Q: What surface does the binder cover on this target, a halobacterial output domain-containing protein from Haloarcula?

A: It covers a patch of short helices and loops, where exposed aromatic and aliphatic side chains lie beside a cluster of aspartates. Every structure and outcome here is a computed prediction, and none comes from an assay.

Q: The target sequence is: MNRKSTRTRSGERSVSATVVSAVADYKGVNEFALDRALYNVIDPDALDNLFKQSRGVVRFDYLDCIVAVNQDGVVTVSSEGDCG

The starting binder, a 93-residue minibinder, is: PSREYLDKVALLHFLEVAPRLRKRHPGLLENLDEEIKELLYSLFMKDVMRRVRERFERRGIELTEEDEEEIKELIKEYFNRFIEVVEEELAAQ

In silico complex, binder last:
């Protein structure tokens, strides 16, 4: 089962805030019910600044999900079998 | 710092405090009367603002009075959303 959920940053919202929302949506819970903070997994300031002058994709694990972020602020959440 | 940054630090530190409170004090969330909500608001405001101030200090970023008040308003908004979520969880039980 290879379900993916995609969300793009918009407005004044940071990539890091978008990641949290995307993961919560993928898990079917509200972000205020998540059981671990993004700060415990990755430096959100580093994540938000990553693509200011480069292109690519970064993948990391968060809450048993695989999170991918690209230079356009597109956040994709999926499982690596362990999430579902 | 930009509005985006103020929102990021308020939200992400709030989301750092929320799961910790759920794990350490689940009993406080089982019956949300107005007295408990006032206690929780005070606890969230204190803990989140402490984390925000520590982050600004580590980064060498000045926390102006205007920025601080904006962050407090954001924390209040996120607290109200958190309470709504807990009330929905209780109603679903």
């Amino acid at each position: 089962m290879n379900r993916k959920s995609t969300r793009t940053r918009s407005g004044e919202r940071s990539v890091s805030a978008t990641v949290v929302s995307a993961v919560a949506d993928y898990k079917g819970v509200n972000e205020f019910a998540l059981d671990r903070a993004l700060y415990n997994v990755i430096d959100p300031d580093a994540l938000d600044n990553l693509f200011k002058q480069s292109r690519g994709v970064v993948r990391f694990d968060y809450l048993d999900c695989i999170v991918a972020v690209n230079q356009d602020g597109v956040v994709t959440v999926s499982s690596e079998g362990d999430c579902g | 710092p930009s509005r985006e940054y103020l929102d990021k630090v308020a939200l992400l530190h709030f989301l750092e405090v929320a799961p910790r409170l759920r794990k350490r004090h689940p009993g406080l969330l089982e019956n949300l009367d107005e007295e408990i909500k006032e206690l929780l608001y005070s606890l969230f405001m204190k803990d989140v603002m402490r984390r925000v101030r520590e982050r600004f200090e580590r980064r060498g970023i000045e926390l102006t009075e205007e920025d601080e008040e904006e962050i407090k308003e954001l924390i209040k908004e996120y607290f109200n959303r958190f309470i709504e979520v807990v009330e929905e969880e209780l109603a679903a039980q």

How do they meet?

A: The binder's first helix runs across the patch, from target Ser14 and Asp48 to Phe32 and Asp35. Its third helix reaches target Tyr39 and Asp45, and its fourth lies against Asn30 and Phe32. Each mutant is compared with the incumbent, the best design so far.

Q: Is p.Leu15Gln likely to strengthen binding?

A: No, it probably weakens it greatly. Binder Leu15, in the first helix, rests against target Val20 and Phe32. With glutamine, no reliable bound arrangement emerges. A polar amide seems a poor substitute for leucine between these hydrophobic groups.

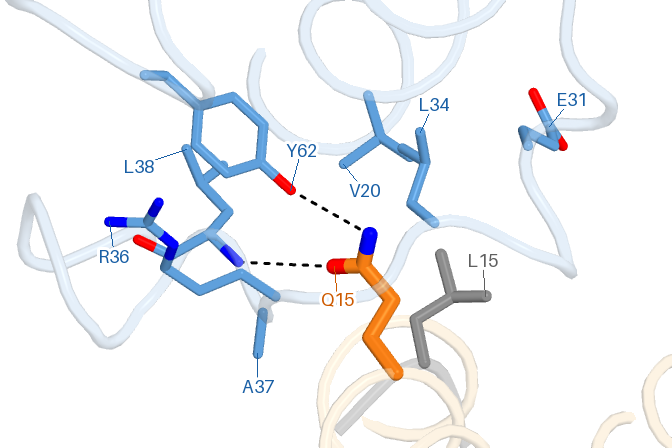
The p.Leu15Gln site, with the old side chain in gray, the new one in orange, and target residues including Val20, Ala37, Leu38 and Tyr62 in blue. Each close-up shows one of several predicted models, with close polar atoms joined by dashes; the description keeps to bonds found in a majority of the models.

Q: How should p.Leu11Phe + p.Leu15Gln rank against the incumbent?

A: Below it, by prediction. Binder Leu11, a helical turn before position 15, touches target Phe32, while Phe11 also reaches Ala17, Val20 and Glu31. Gln15 leaves Phe32, contacts target Val20 and Ala37, and hydrogen-bonds to Tyr62 and the Leu38 backbone. The loss is smaller than with p.Leu15Gln alone, so the ring may partly compensate.

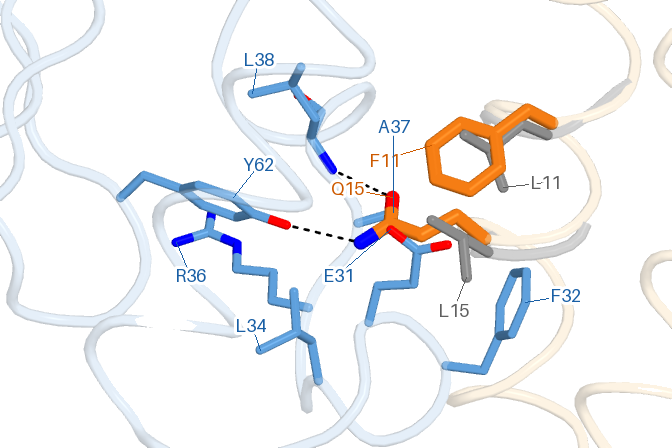
The p.Leu11Phe + p.Leu15Gln sites with target Glu31, Phe32, Ala37, Leu38 and Tyr62.

Q: Does p.Leu15Phe bring about stronger binding?

A: No, predicted binding weakens sharply. Leucine's contacts with target Val20 and Phe32 give way to a complex that cannot be modelled with confidence. Phenylalanine is hydrophobic too, so size and shape probably matter here as well.

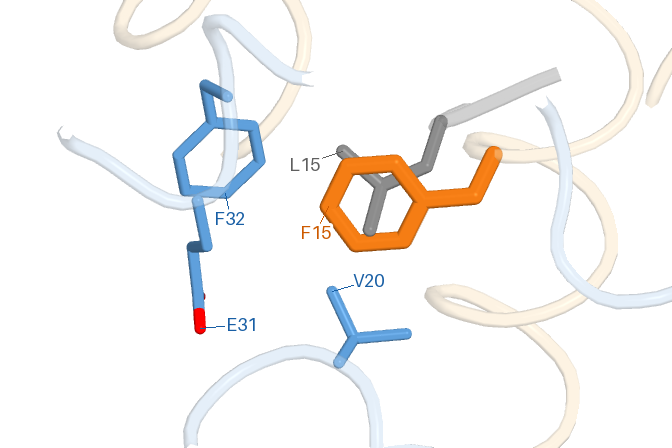
The p.Leu15Phe site with target Val20, Glu31 and Phe32.

Q: Would you expect p.Lys8Tyr + p.Leu11Ile to help the binder engage?

A: No, it should hinder engagement severely. Binder Lys8, in the first helix, lies against target Ser14 and forms salt bridges with Asp45 and Asp48, while Leu11 meets Phe32. The mutant has no dependable placement. Tyrosine removes a complementary charge and isoleucine changes the branching, but this pair cannot separate their effects.

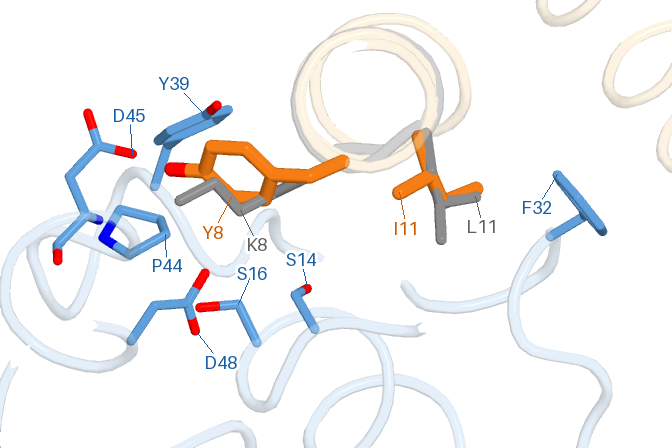
The p.Lys8Tyr + p.Leu11Ile mutant laid onto the earlier design's pose, with target Ser14, Phe32, Asp45 and Asp48.

Q: Is the p.His13Arg mutant a stronger binder than the incumbent?

A: Yes, it is predicted to be stronger, and it becomes the incumbent. Position 13 in the binder's first helix leans on target Tyr39 before and after, while binder Arg55 loses its contact with that tyrosine. The contacts do not explain the gain, though a long, positive side chain may suit an aromatic ring near acidic residues.

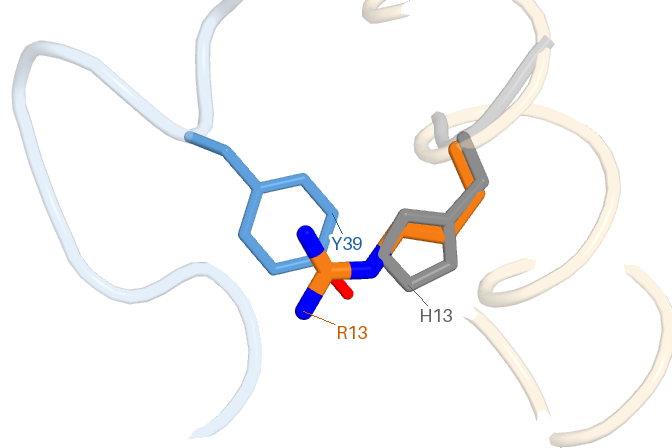
The p.His13Arg site with target Tyr39.

Q: With that arginine in place, is p.Leu15Gln + p.Glu16Gln likely to strengthen binding?

A: No, it probably weakens it a great deal. In this incumbent, binder Leu15 touches target Phe32 and the neighbouring Glu16 touches Ala37. The mutant finds no convincing pose. The earlier result with p.Leu15Gln alone could account for that, leaving the effect of Gln16 unknown.

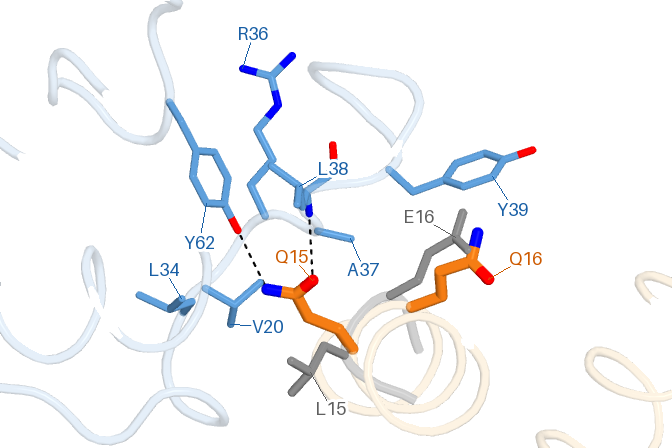
The p.Leu15Gln + p.Glu16Gln sites with target Val20, Ala37, Leu38, Tyr39 and Tyr62.

Q: Where should p.Val85Thr rank?

A: Below the incumbent in predicted binding. Binder Val85, in the fourth helix, rests against target Asn30. Threonine keeps that contact, adds a hydrogen bond to Asn30 and touches Phe32. The added contacts do not explain a loss, but the hydroxyl may cost more to strip of water than its bond returns.

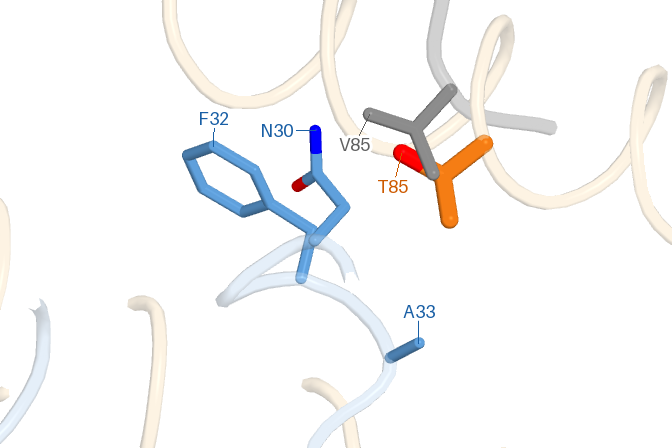
The p.Val85Thr site with target Asn30, Phe32 and Ala33.

Q: Does p.Leu15Gln + p.Arg55Gln produce stronger binding?

A: No, modelled binding falls steeply. Gln15 trades target Phe32 for Val20, Ala37 and hydrogen bonds to Tyr62 and the Leu38 backbone. In the binder's third helix, Arg55's salt bridges with target Asp43 and Asp45 become a Gln55 hydrogen bond to Tyr39. Binder Tyr5 also loses its hydrogen bond to target Asp45, and binder Arg22 its bond to the Phe32 backbone. Gln55 cannot be judged from this pairing.

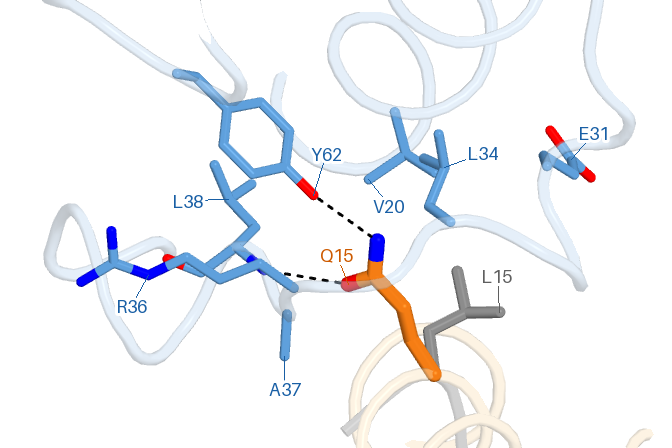
The p.Leu15Gln site with target Val20, Ala37, Leu38 and Tyr62.

Q: Would you expect p.Leu11Phe by itself to help?

A: No, it should hinder engagement badly. The ring keeps leucine's contact with target Phe32 and adds Ala17 and Glu31, but binder Tyr5 loses target Asp45 and binder Leu12 loses Tyr39. The extra bulk may displace the first helix. Any compensation it offers beside Gln15 apparently does not extend to a binder with Leu15.

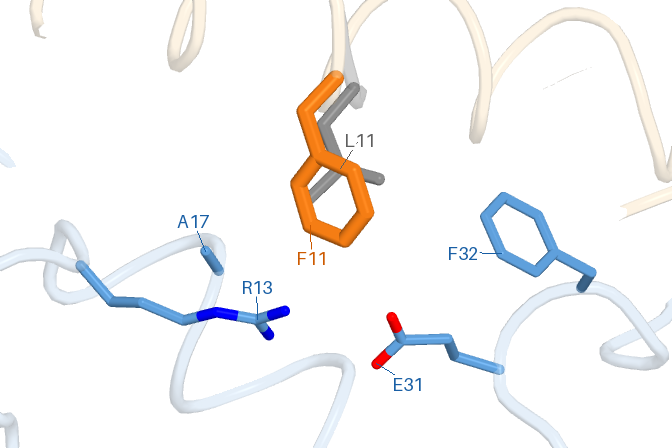
The p.Leu11Phe site with target Arg13, Ala17, Glu31 and Phe32.

Q: Is p.Leu15His + p.Arg59Gln a stronger binder?

A: No, it is predicted to be much weaker. His15 stays against target Phe32 and hydrogen-bonds to Glu31. Binder Arg59, in the third helix, has a salt bridge with target Asp45, whereas Gln59 makes no lasting contact. Binder Tyr5 loses Asp45 too, and Arg55 loses Asp43. The polar ring, the missing charge or both could be responsible.

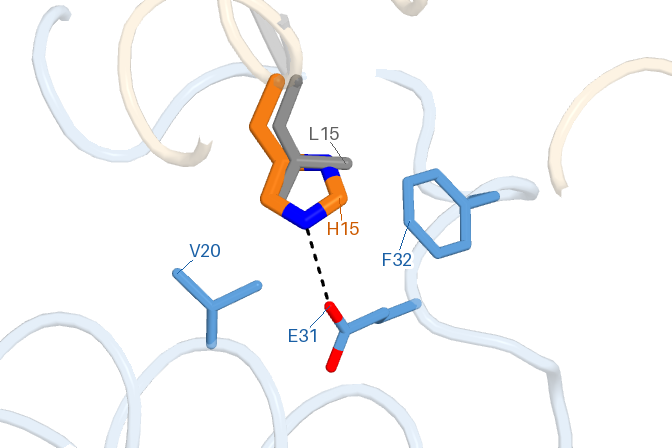
The p.Leu15His site with target Val20, Glu31 and Phe32.

Q: Is p.Leu15Gln alone likely to strengthen binding now that the binder carries Arg13?

A: No, it probably weakens it substantially. Gln15 again leaves target Phe32 for Val20, Ala37, Tyr62 and the Leu38 backbone. Binder Glu4 and Asp7 gain contacts with the target's Arg13, while binder Tyr5 and Leu12 lose target Asp45 and Tyr39. The helix appears to settle differently, and the new polar contacts do not seem to repay the loss.

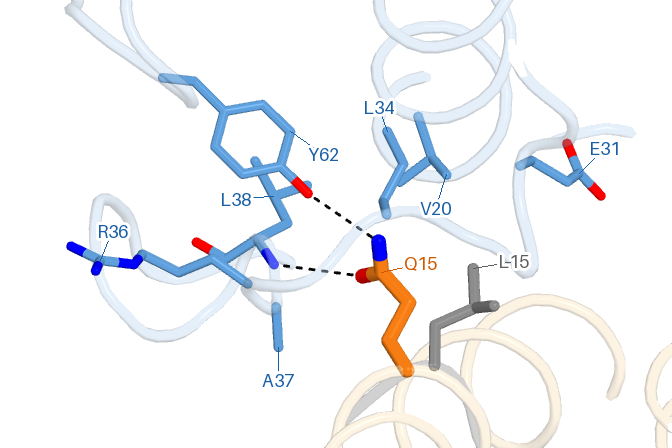
The p.Leu15Gln site with target Val20, Glu31, Ala37, Leu38 and Tyr62.

Q: How should p.Pro19Arg + p.Glu89Gln rank?

A: Far below the incumbent, by prediction. Binder Pro19, in the first helix, sits against target Asp35, and Glu89, in the fourth, only grazes Ala33. The mutant has no trustworthy pose. Arginine might seem a good partner for aspartate, but proline's compact shape or its effect on the helix may matter more. Neither mutation is isolated.

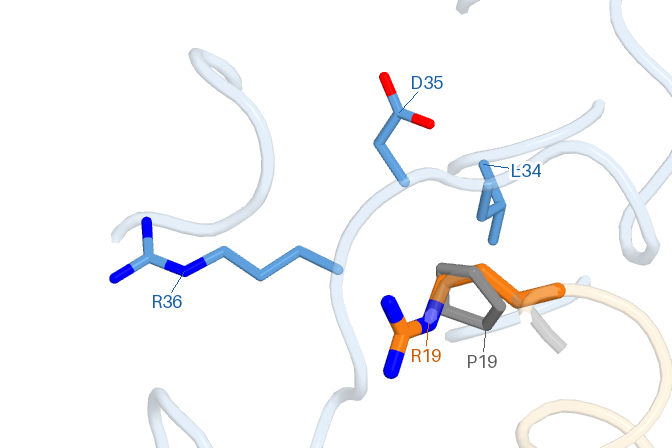
The p.Pro19Arg site with target Leu34, Asp35 and Arg36.

Q: Does p.Glu16Lys + p.Arg59Leu lead to stronger binding?

A: No, computed binding drops sharply. Binder Glu16 touches target Ala37 and Arg59 pairs with Asp45, but the mutant cannot be placed reliably. One mutation reverses a charge and the other removes a salt-bridge partner from the acidic cluster, so either could do the damage.

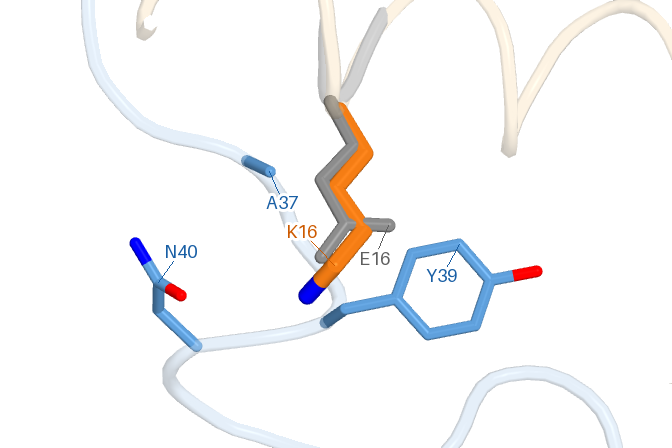
The p.Glu16Lys site with target Ala37, Tyr39 and Asn40.

Q: Would you expect p.Leu11Ile on its own to help?

A: No, it should greatly hinder engagement. Binder Leu11 lies against target Phe32, and with isoleucine the binding mode becomes uncertain. The side chains are isomers, which points to shape: branching next to the backbone may spoil the fit or the helix.

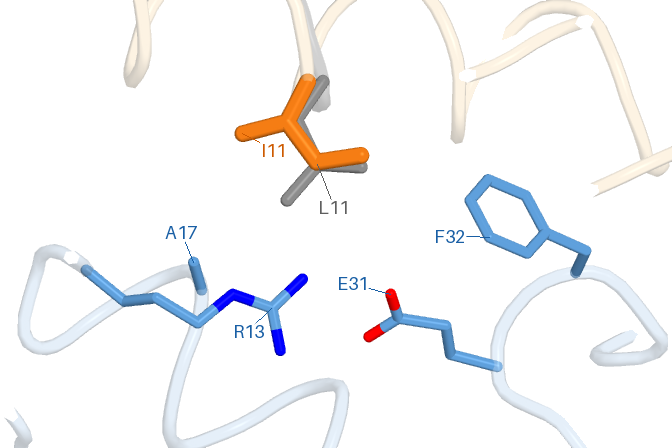
The p.Leu11Ile site with target Arg13, Ala17, Glu31 and Phe32.

Q: Is the p.Lys8Leu mutant a stronger binder?

A: No, it is predicted to be far weaker. Binder Lys8 contacts target Ser14 and bridges Asp45 and Asp48, while the leucine mutant yields no credible complex. Leucine, like tyrosine earlier, cannot balance those carboxylates, so the positive charge is probably what this position needs.

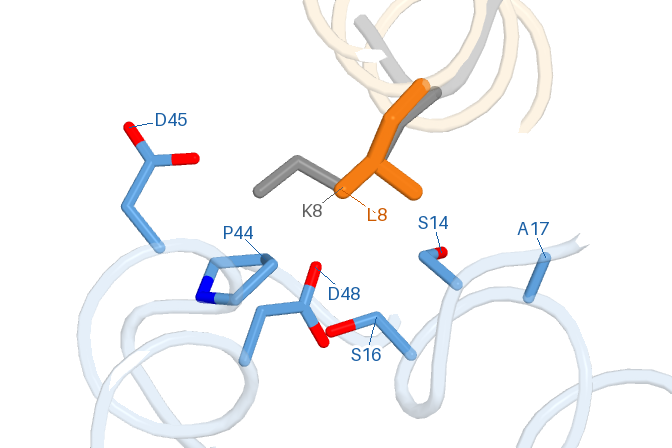
The p.Lys8Leu mutant laid onto the earlier design's pose, with target Ser14, Asp45 and Asp48.

Q: Is p.Glu4Arg + p.Arg81Gln likely to strengthen binding?

A: No, it probably weakens it heavily. Binder Glu4, near the start of the first helix, has a salt bridge with target Arg9, whereas Arg4 only touches Glu12. In the fourth helix, Gln81 keeps arginine's contact with target Phe32. Binder Tyr5 and Leu12 lose target Asp45 and Tyr39. The charge reversal is a plausible cause, but Gln81 may contribute.

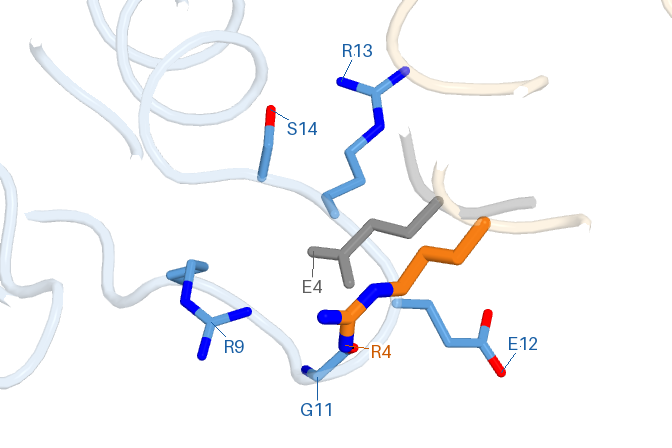
The p.Glu4Arg site with target Arg9, Glu12, Arg13 and Ser14.

Q: How should p.Glu16Gln + p.Arg55Gln rank?

A: Above the incumbent in predicted binding, so both mutations are kept. Binder Gln16 retains the contact with target Ala37. Gln55 gives up the salt bridges to target Asp43 and Asp45, and instead rests on Tyr39 and hydrogen-bonds to it, while binder Arg59 pairs with those aspartates. The tyrosine contact or the removal of Glu16's charge may help, but neither is isolated. Each mutation fared badly alongside Gln15, which now looks the likelier cause of those losses.

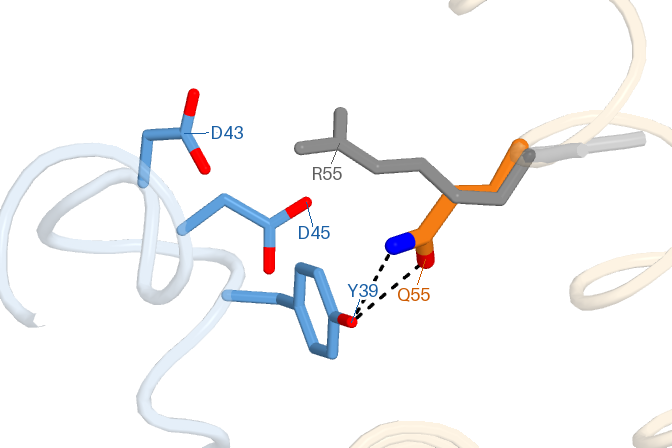
The p.Arg55Gln site with target Tyr39, Asp43 and Asp45.

Q: Does p.Leu15Gln + p.Glu34Pro bring about stronger binding than this incumbent?

A: No, predicted binding weakens greatly. Gln15 once more exchanges target Phe32 for Val20, Ala37, Tyr62 and the Leu38 backbone. Binder Tyr5 and Arg22 lose their hydrogen bonds to target Asp45 and the Phe32 backbone. Position 34, in the binder's third helix, has no persistent target contact as either residue. Proline could alter that helix, but Gln15 may be explanation enough.

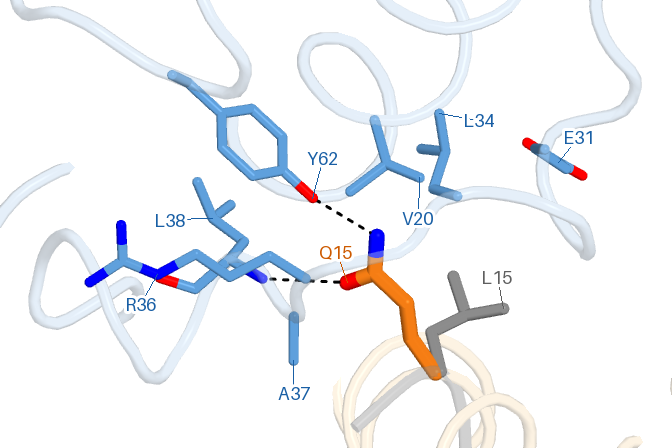
The p.Leu15Gln site with target Val20, Leu34, Ala37, Leu38 and Tyr62.

Q: Which design is best overall?

A: The one carrying p.His13Arg + p.Glu16Gln + p.Arg55Gln. Its predicted binding is far better than the starting binder's, and its interface is modelled with confidence.

Its sequence is: PSREYLDKVALLRFLQVAPRLRKRHPGLLENLDEEIKELLYSLFMKDVMRRVREQFERRGIELTEEDEEEIKELIKEYFNRFIEVVEEELAAQ

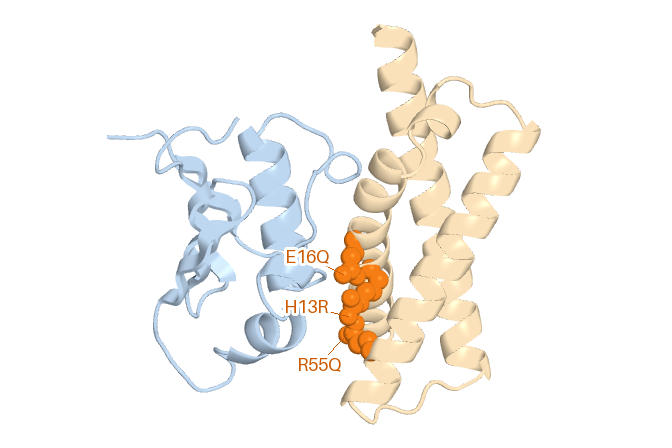
The whole final complex, with the target in pale blue, the binder in pale orange, and the side chains that differ from the start as orange spheres.

Q: What does this target want from a binder?

A: The predictions favor a closely fitted enclosure for target Phe32, made from binder Leu11, Phe14, Leu15, Tyr78, Arg81 and Phe82, with Arg22 bonding to its backbone. Positions 11 and 15 do best as leucine, and position 85, beside target Asn30, prefers valine to threonine.

At the target's acidic cluster, they favor a positive side chain at binder position 8, with Arg59 and Tyr5 also engaging Asp45 in the best design. Around target Tyr39 and Ala37, they favor Arg13 and the combination of neutral Gln16 and Gln55, alongside Leu12. Glu4, Pro19 and Arg59 are sensible to keep, though each is changed only in pairs.

They argue against bulkier or differently branched replacements for Leu11, polar or aromatic ones for Leu15, and an uncharged residue at position 8. They also warn against trading a hydrophobic fit for hydrogen bonds, since Gln15 and Thr85 each add such bonds and still lower predicted binding.